Mutating a nanobody against an LprI-like protein

The target was a lysozyme inhibitor LprI-like N-terminal domain-containing protein from Agrobacterium bohemicum, and the binder was a 113-residue nanobody. All structures and binding effects described here were predicted by computer, and none was measured in a laboratory.

Target sequence: MMILALVCPAGAANAQGVCGDAANQRAINECYGTLYKQADSQLQATYDSLRKKLTPEAATRLRDAQRAWVAYKENWCALQSSTVENGSMYPSVLAQCLTQLTNEQLERLTYQNTCVEDVDCWPKR

Starting design: DVQLVESGGGLVQPGGSLRLSCAASESIGSNYVMAWYRQGPGEQRELVAVIFSSGRARYADSVKGRFTISRDNAKNMVYLLMSNLRPEDTAVYYCNRYEADPWGQGTQVTVSS

Predicted complex (target, then binder):
Amino acid sequence: MMILALVCPAGAANAQGVCGDAANQRAINECYGTLYKQADSQLQATYDSLRKKLTPEAATRLRDAQRAWVAYKENWCALQSSTVENGSMYPSVLAQCLTQLTNEQLERLTYQNTCVEDVDCWPKR
Amino acid sequence: DVQLVESGGGLVQPGGSLRLSCAASESIGSNYVMAWYRQGPGEQRELVAVIFSSGRARYADSVKGRFTISRDNAKNMVYLLMSNLRPEDTAVYYCNRYEADPWGQGTQVTVSS
């Protein structure tokens, strides 16, 4: 009687990144770190562009909200990655969490940066 | 950094269609907000369409309902399908990451009767 090896379920087909095929864990960590740096850079550029378009009051509120969001992102991702924080996977798990939140914020800011004549548009100069 | 090459432009009659392509030199991934811009003769470059990392898109009012932006991350491509073209759509079209430098050479679209 042959015992079939259990095949790990291919359950979470969610956004398996471009980094899944890297040669080893160090390469995976560096790859996801690079993706985070790219997302963060685009968010910074979009934030800078949007701040210049907003009225002074709205720009101040955006700055305060963004500072609070940075603190939230850091604490949330520290919690989300805590189960692996002593392992070699920690940098990649952390970077993936940071990237996900950064992309969500980037969409919010880009929407406002491209917003014209909607009720949801923030006040602009 | 990422190099972007636009293609697919040409001469088309009013009411016609074209599909523009944007090839990236490296994986665009789902992280980048990508955009198409255009610049007509003597005009400033204007945003035409944006595709977010979520896959959601936004359009300038002048092209809404006629243009469709899409992306294929497996091929490192961004597309702009233009339908029901009008003479005022005549421009050089550029693809880029939203609000990034530098710019490619663009692709010329001419709509002429």
């Amino acid at each position: 009687m042959m015992i079939l090896a259990l095949v790990c379920p291919a359950g979470a087909a969610n956004a398996q990144g471009v980094c899944g095929d890297a040669a080893n864990q160090r390469a995976i960590n560096e790859c996801y770190g690079t993706l985070y740096k790219q997302a963060d850079s685009q968010l910074q550029a979009t934030y800078d562009s949007l701040r210049k378009k907003l009225t002074p009051e709205a720009a101040t509120r955006l700055r305060d909200a963004q500072r609070a969001w940075v603190a939230y992102k850091e604490n949330w991702c520290a919690l989300q990655s805590s189960t692996v924080e002593n392992g070699s996977m920690y940098p990649s798990v952390l970077a993936q969490c940071l990237t996900q939140l950064t992309n969500e914020q980037l969409e919010r800011l880009t929407y406002q940066n491209t917003c014209v004549e909607d009720v949801d548009c923030w006040p602009k100069r | 950094d990422v190099q972007l090459v636009e293609s697919g432009g040409g001469l088309v009659q009013p009411g016609g269609s074209l599909r523009l392509s944007c090839a990236a030199s490296e994986s665009i991934g789902s992280n980048y907000v990508m955009a198409w811009y255009r610049q007509g003769p003597g005009e400033q470059r204007e945003l035409v369409a944006v595709i977010f990392s979520s896959g959601r898109a936004r359009y300038a009012d002048s092209v809404k309902g006629r243009f469709t932006i899409s992306r294929d991350n497996a091929k490192n491509m961004v597309y702009l399908l233009m339908s029901n073209l009008r003479p005022e759509d005549t421009a050089v079209y550029y693809c880029n990451r939203y609000e990034a430098d530098p710019w490619g050479q663009g692709t010329q679209v001419t709509v002429s009767s």

Residues are numbered sequentially along each chain, not by an antibody scheme. The starting design laid all three CDR loops against a largely helical surface. In CDR1, Asn31, Tyr32 and Val33 met the target's Leu35, Gln38, Gln42, Thr99, Asn103 and Leu106. CDR2 gathered around the target's Glu107, with Phe52 packing against it, Ser54 donating a hydrogen bond and Arg56 forming a salt bridge. In CDR3, Tyr98 and Glu99 both hydrogen-bonded to the target's Asn113. Each mutant was compared with its parent sequence, the best design up to that point.

1. The first mutant combined N31S and F52Y. Asn31 had hydrogen-bonded to the target's Asn103 and Leu35 backbone and rested on Thr99, while Phe52 lay against Glu107 and Thr110. The pair was predicted to reduce binding. The mutant could not be placed reliably on the target, and either the shorter serine or the added tyrosine hydroxyl might have been responsible.

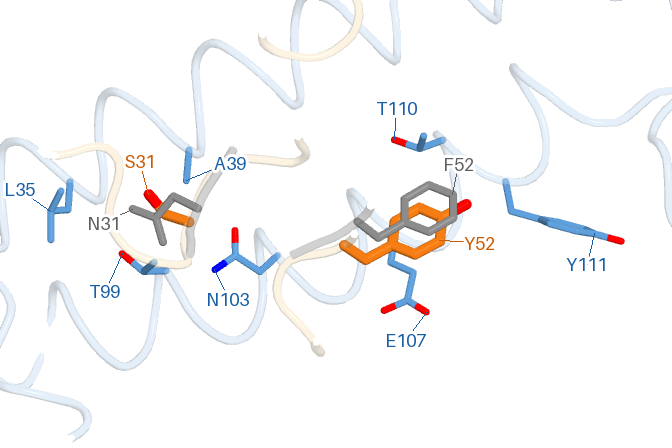
N31S and F52Y, with old side chains in gray, new ones in orange and target residues, including Leu35, Asn103, Glu107 and Thr110, in blue. Each close-up shows one of several predicted models, with close polar atoms joined by dashes; a bond that most other predictions lack is treated as absent in the text.

2. S27D and S53G changed two serines, the first grazing the target's Val18 and the second packed against its Asn103. The binder's modelled hold loosened, and its position became uncertain. A charge near valine or a more flexible CDR2 could each have been costly.

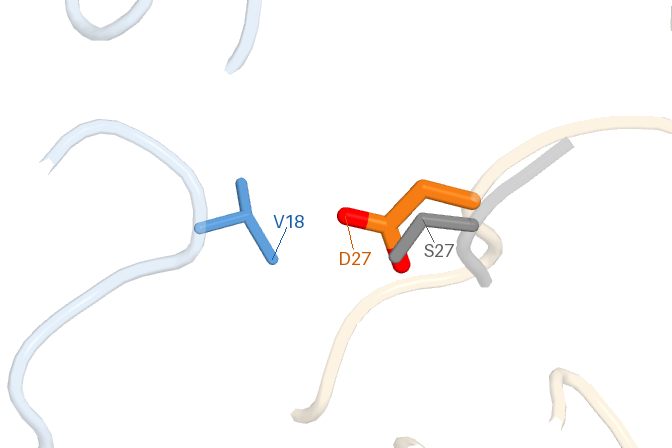
S27D near target Val18, with the mutant laid onto the parent's pose.

3. N31I came with E99D. Asn31 had bonded to the target's Leu35 and Asn103, and Glu99 to its Ser49 and Asn113. Predicted affinity went down, with no dependable binding mode. Isoleucine has no hydrogen-bonding side chain and aspartate has less reach than glutamate, but the two effects could not be separated.

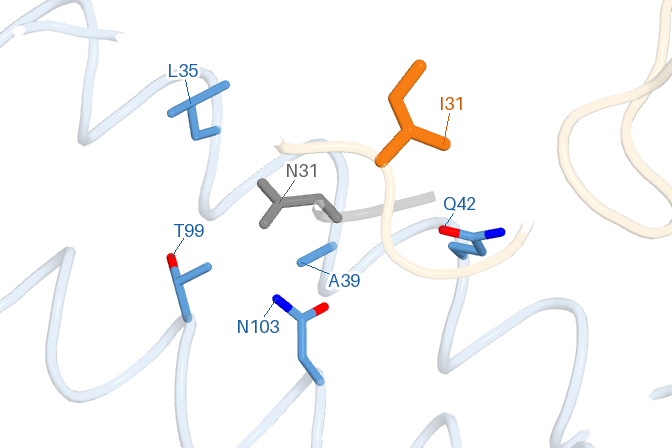
N31I beside target Leu35, Thr99 and Asn103.

4. V33R and R56F were made together. Val33 had packed on the target's Leu106 and bonded through its backbone to Gln42, while Arg56 paired with Glu107. The interface was computed to bind worse, and its geometry was unresolved. Crowding by the long arginine and loss of the salt bridge were both possible causes.

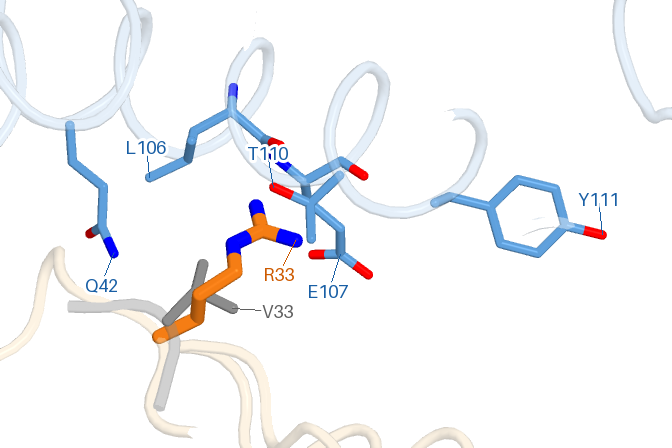
V33R among target Gln42, Leu106 and Glu107, with the mutant laid onto the parent's pose.

5. Y98H replaced a ring that rested on the target's Thr110 and Thr114 and hydrogen-bonded to Asn113. This binder was expected to grip worse, and it found no clear seat. The smaller histidine probably could not supply both the packing and the reach of tyrosine.

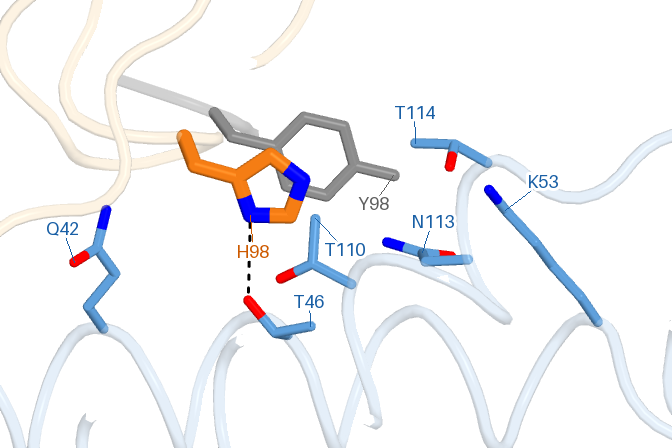
Y98H near target Thr110, Asn113 and Thr114.

6. A57T altered a residue with no lasting target contact, and E99A removed the side chain bonded to the target's Ser49 and Asn113. Together they reduced predicted binding and left the docking in doubt. The lost bonds were the more obvious suspect, although this pair alone could not establish that.

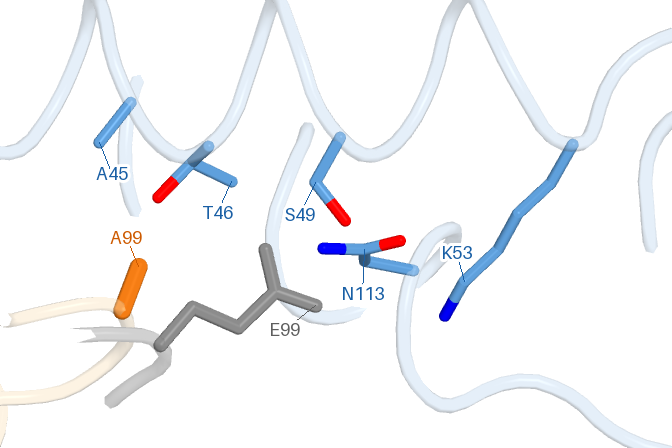
E99A near target Thr46, Ser49 and Asn113.

7. V50D put an acid where valine had only brushed the target's Thr110. The computed hold loosened, and no trustworthy complex emerged. So light a contact explained little, though a charge may have been hard to accommodate in a partly sheltered position.

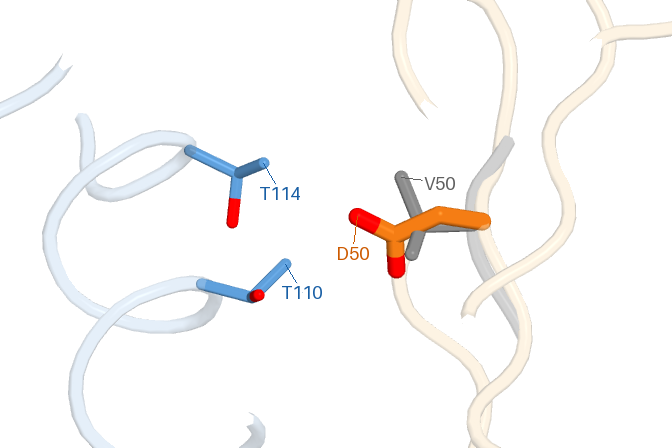
V50D near target Thr110 and Thr114, with the mutant laid onto the parent's pose.

8. F52Y was next made alone, on the ring lying against the target's Glu107 and Thr110. Predicted affinity fell, and the binder's placement was unreliable. One hydroxyl was thus enough to do harm without N31S, perhaps because it lacked room or a bonding partner.

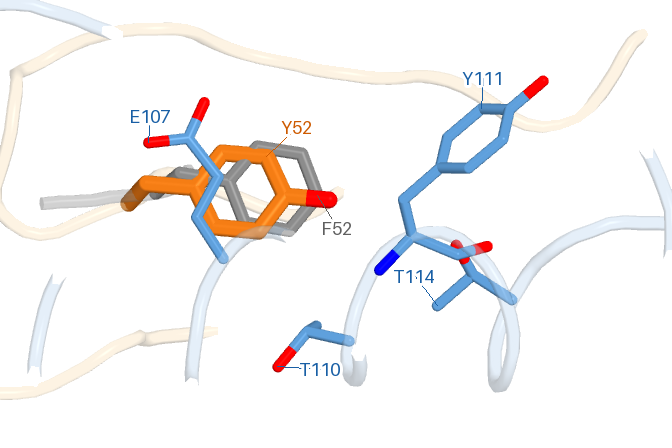
F52Y beside target Glu107, Thr110 and Tyr111.

9. F52K exchanged the same ring, next to the target's Glu107 and Thr110, for a positively charged chain. The modelled interface bound worse and had no well-defined arrangement. Although an acid lay nearby, this position seemed to call for nonpolar packing more than for a complementary charge.

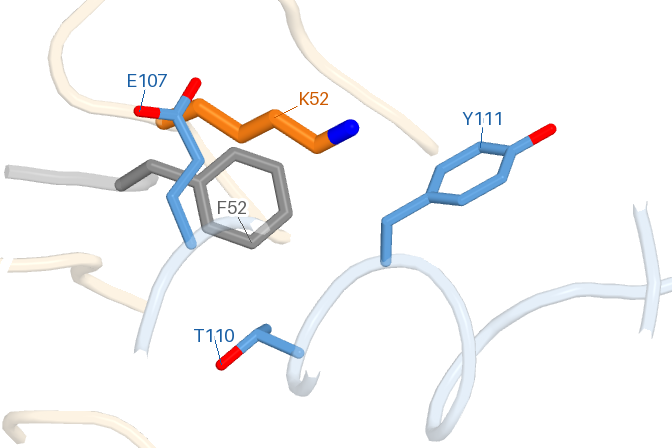
F52K beside target Glu107, Thr110 and Tyr111.

10. E99A alone cut back the glutamate bonded to the target's Ser49 and Asn113. The predicted grip was worse, again without a settled orientation. A methyl group apparently offered too little in return for those bonds, so A57T was not needed to explain mutant 6.

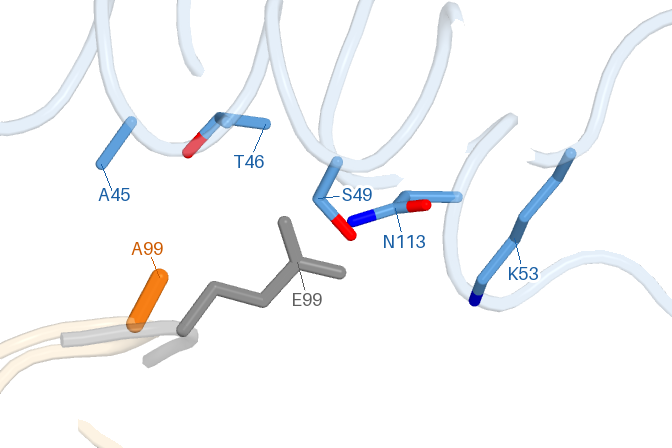
E99A near target Ala45, Thr46, Ser49 and Asn113.

11. E99L replaced that glutamate, the partner of the target's Ser49 and Asn113, with a branched hydrocarbon. It greatly improved predicted binding and became the parent sequence. Leu99 gave up both hydrogen bonds and packed against the target's Thr46. Leucine probably covered nonpolar surface that alanine was too small to reach, while avoiding the cost of stripping water from a charge.

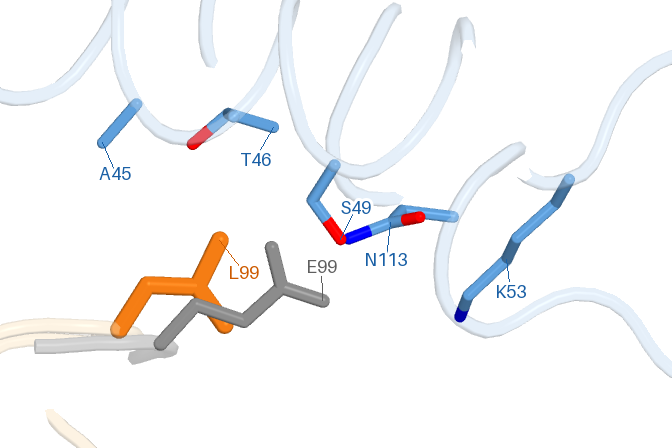
E99L near target Ala45, Thr46, Ser49 and Asn113.

12. S54K and R56N changed the two residues that held the target's Glu107 by a hydrogen bond and a salt bridge. The modelled hold loosened, so the parent stayed. Neither new side chain kept a consistent contact, the binder shifted, and its Tyr32 lost a hydrogen bond to the target's Gln38. Releasing both links to Glu107 at once probably unseated CDR2.

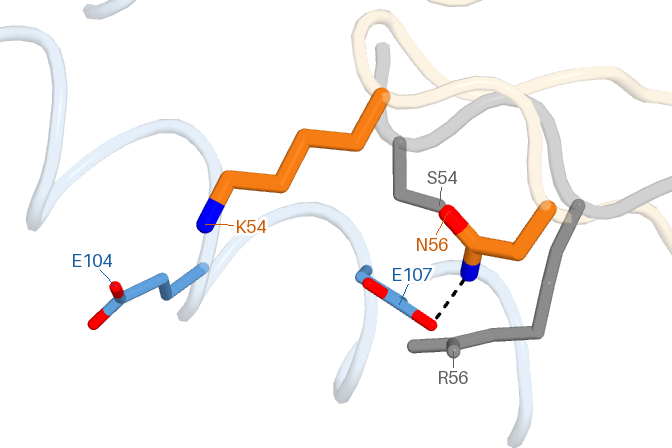
S54K and R56N near target Glu104 and Glu107.

13. I28L and F52N altered the residues packed against the target's Gln38 and against Glu107 and Thr110, respectively. Predicted affinity dropped sharply, and no credible complex remained. A polar residue at 52 fitted the earlier losses there, but the reshaped side chain at 28 could also have contributed.

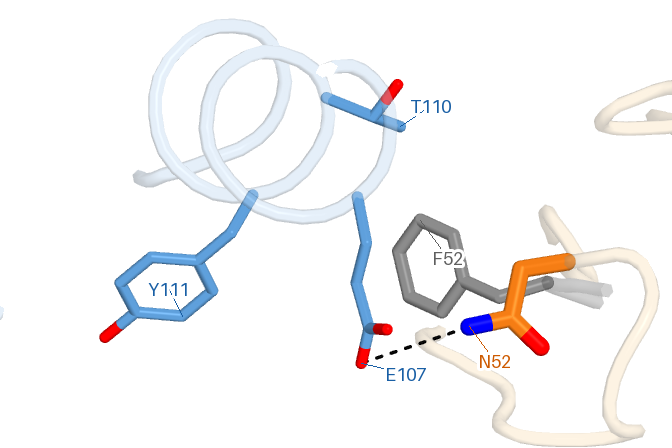
F52N beside target Glu107, Thr110 and Tyr111.

14. S53R was paired with A100L. In this parent, Ser53 only skimmed the target's Asn103, and Ala100 had no regular contact. The interface was predicted to bind better, and both mutations were carried forward. Arg53 packed on the target's Asn103 and Leu100 on its Gln42, while the binder's Phe52 and Arg56 gained contact with Tyr111. Arg56 lost its salt bridge, and Arg58 its hydrogen bond to the target's Thr114. The added packing seemed to outweigh these losses, though neither mutation could be credited alone.

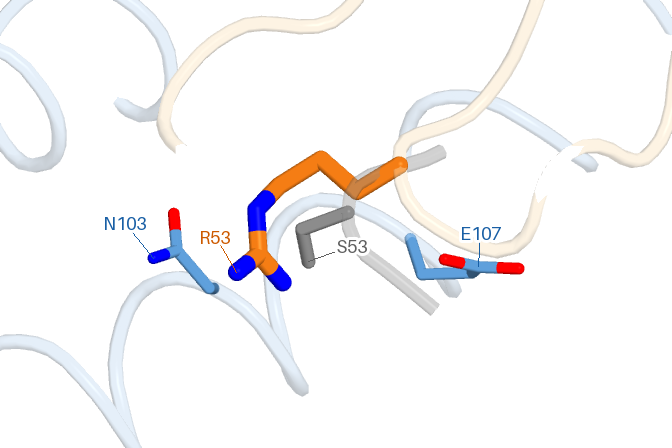
S53R near target Asn103 and Glu107.

15. F52M replaced the ring that now touched the target's Glu107, Thr110 and Tyr111. The computed grip improved, making this the parent sequence. Met52 touched the same three residues, so the contacts did not explain the gain. Methionine may have fitted more closely by being flexible while remaining nonpolar, without the polar tip of tyrosine, lysine or asparagine.

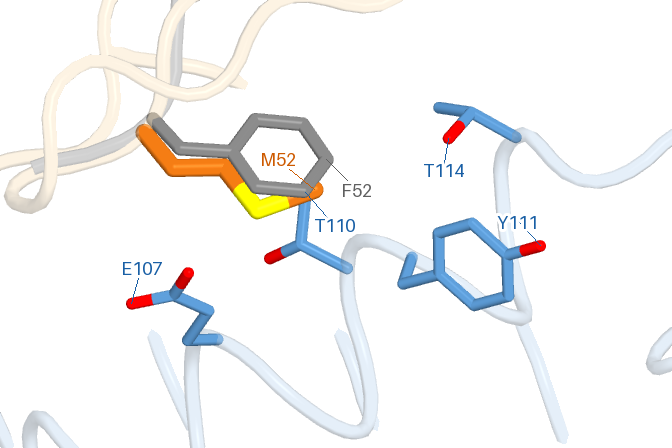
F52M beside target Glu107, Thr110 and Tyr111.

16. Y98V shortened a residue that packed on the target's Thr110 and hydrogen-bonded to Asn113 and, through its backbone, to Gln42. It cut predicted binding severely, leaving no convincing placement. As with histidine, the likely problem was a side chain too short to span the site.

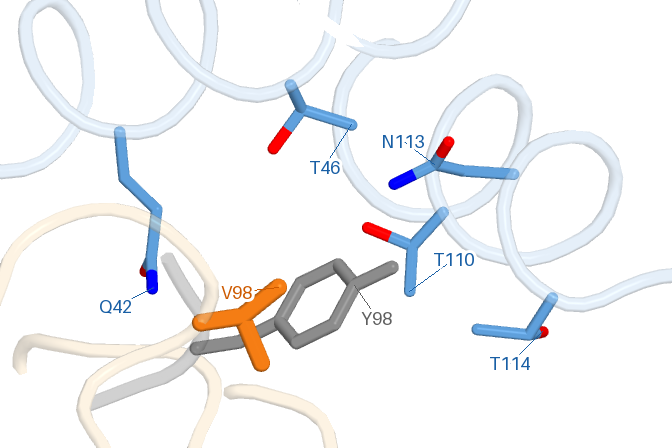
Y98V near target Gln42, Thr110 and Asn113.

17. M52F restored the ring against the target's Glu107, Thr110 and Tyr111, while L99D replaced the leucine lying on Ala45 and Thr46. The predicted hold became far looser, and the binding mode was indeterminate. This sequence differed from the well-seated mutant 14 only by Asp99, which pointed to a charge on that small nonpolar patch as the main problem.

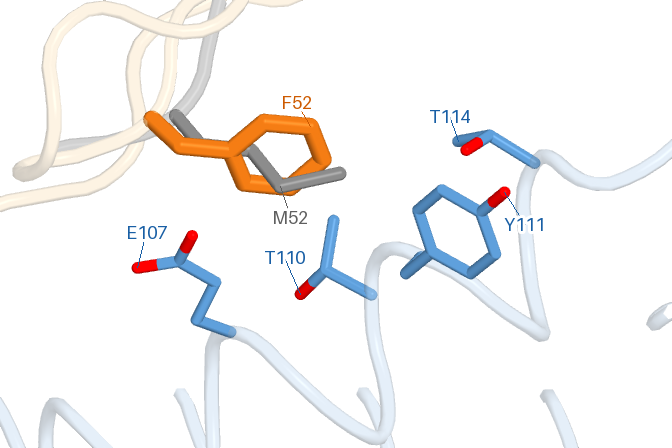
M52F beside target Glu107, Thr110 and Tyr111.

18. Y32D removed a ring packed against the target's Gln38 and Gln42. Computed affinity went down steeply. Asp32 made only glancing contact with Gln42, and the binder moved, its Asn31 gaining packing on the target's Asn103 and its Ser54 a backbone hydrogen bond to Glu107. These gains apparently could not replace the broad face of tyrosine.

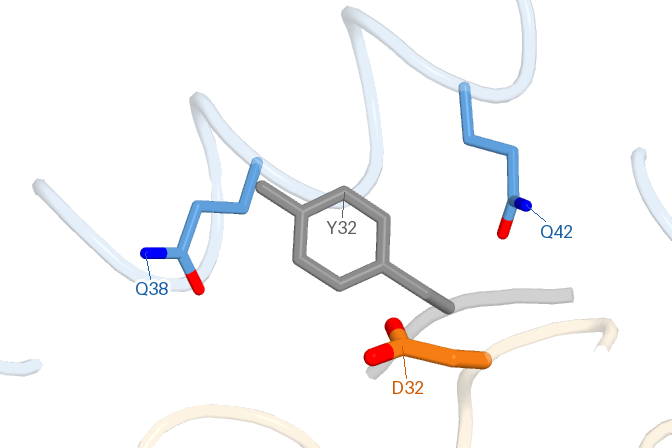
Y32D near target Gln38 and Gln42.

The best design overall was mutant 15, carrying F52M, S53R, L99 from E99L, and A100L. It had a confidently modelled interface and was predicted to bind far better than the starting design.

Final sequence: DVQLVESGGGLVQPGGSLRLSCAASESIGSNYVMAWYRQGPGEQRELVAVIMRSGRARYADSVKGRFTISRDNAKNMVYLLMSNLRPEDTAVYYCNRYLLDPWGQGTQVTVSS

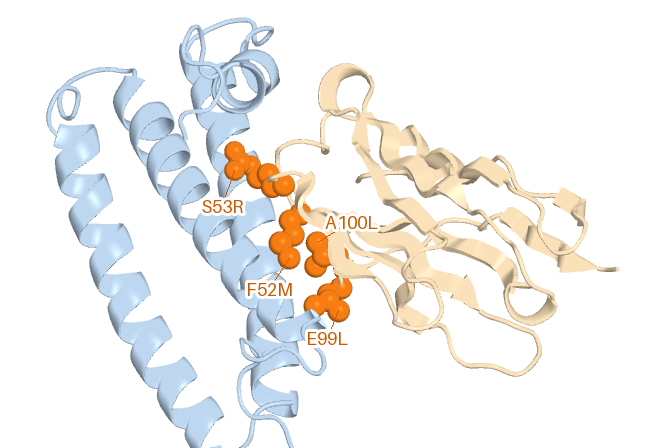
The whole final complex, with the target in pale blue, the binder in pale orange and side chains that differ from the start as orange spheres.

For this target, the predictions favored nonpolar packing at two binder positions: leucine at 99 against the target's Ala45 and Thr46, and flexible methionine at 52 against Glu107, Thr110 and Tyr111. They also favored keeping tyrosine at 32, over the target's Gln38 and Gln42, and at 98, reaching Thr110 and Asn113. Arg53 and Leu100 were favored as a pair, extending coverage to the target's Asn103 and Gln42. The binder's Asn31, Val33, Ser54 and Arg58 supplied further hydrogen bonds, though none was tested alone.

The predictions disfavored polar or charged side chains at 52, alanine or an acid at 99, aspartate at 32 or 50, smaller residues at 98, and giving up both Ser54 and Arg56. Even on this rather polar surface, well-fitted packing could be worth more in the models than the hydrogen bonds it replaced.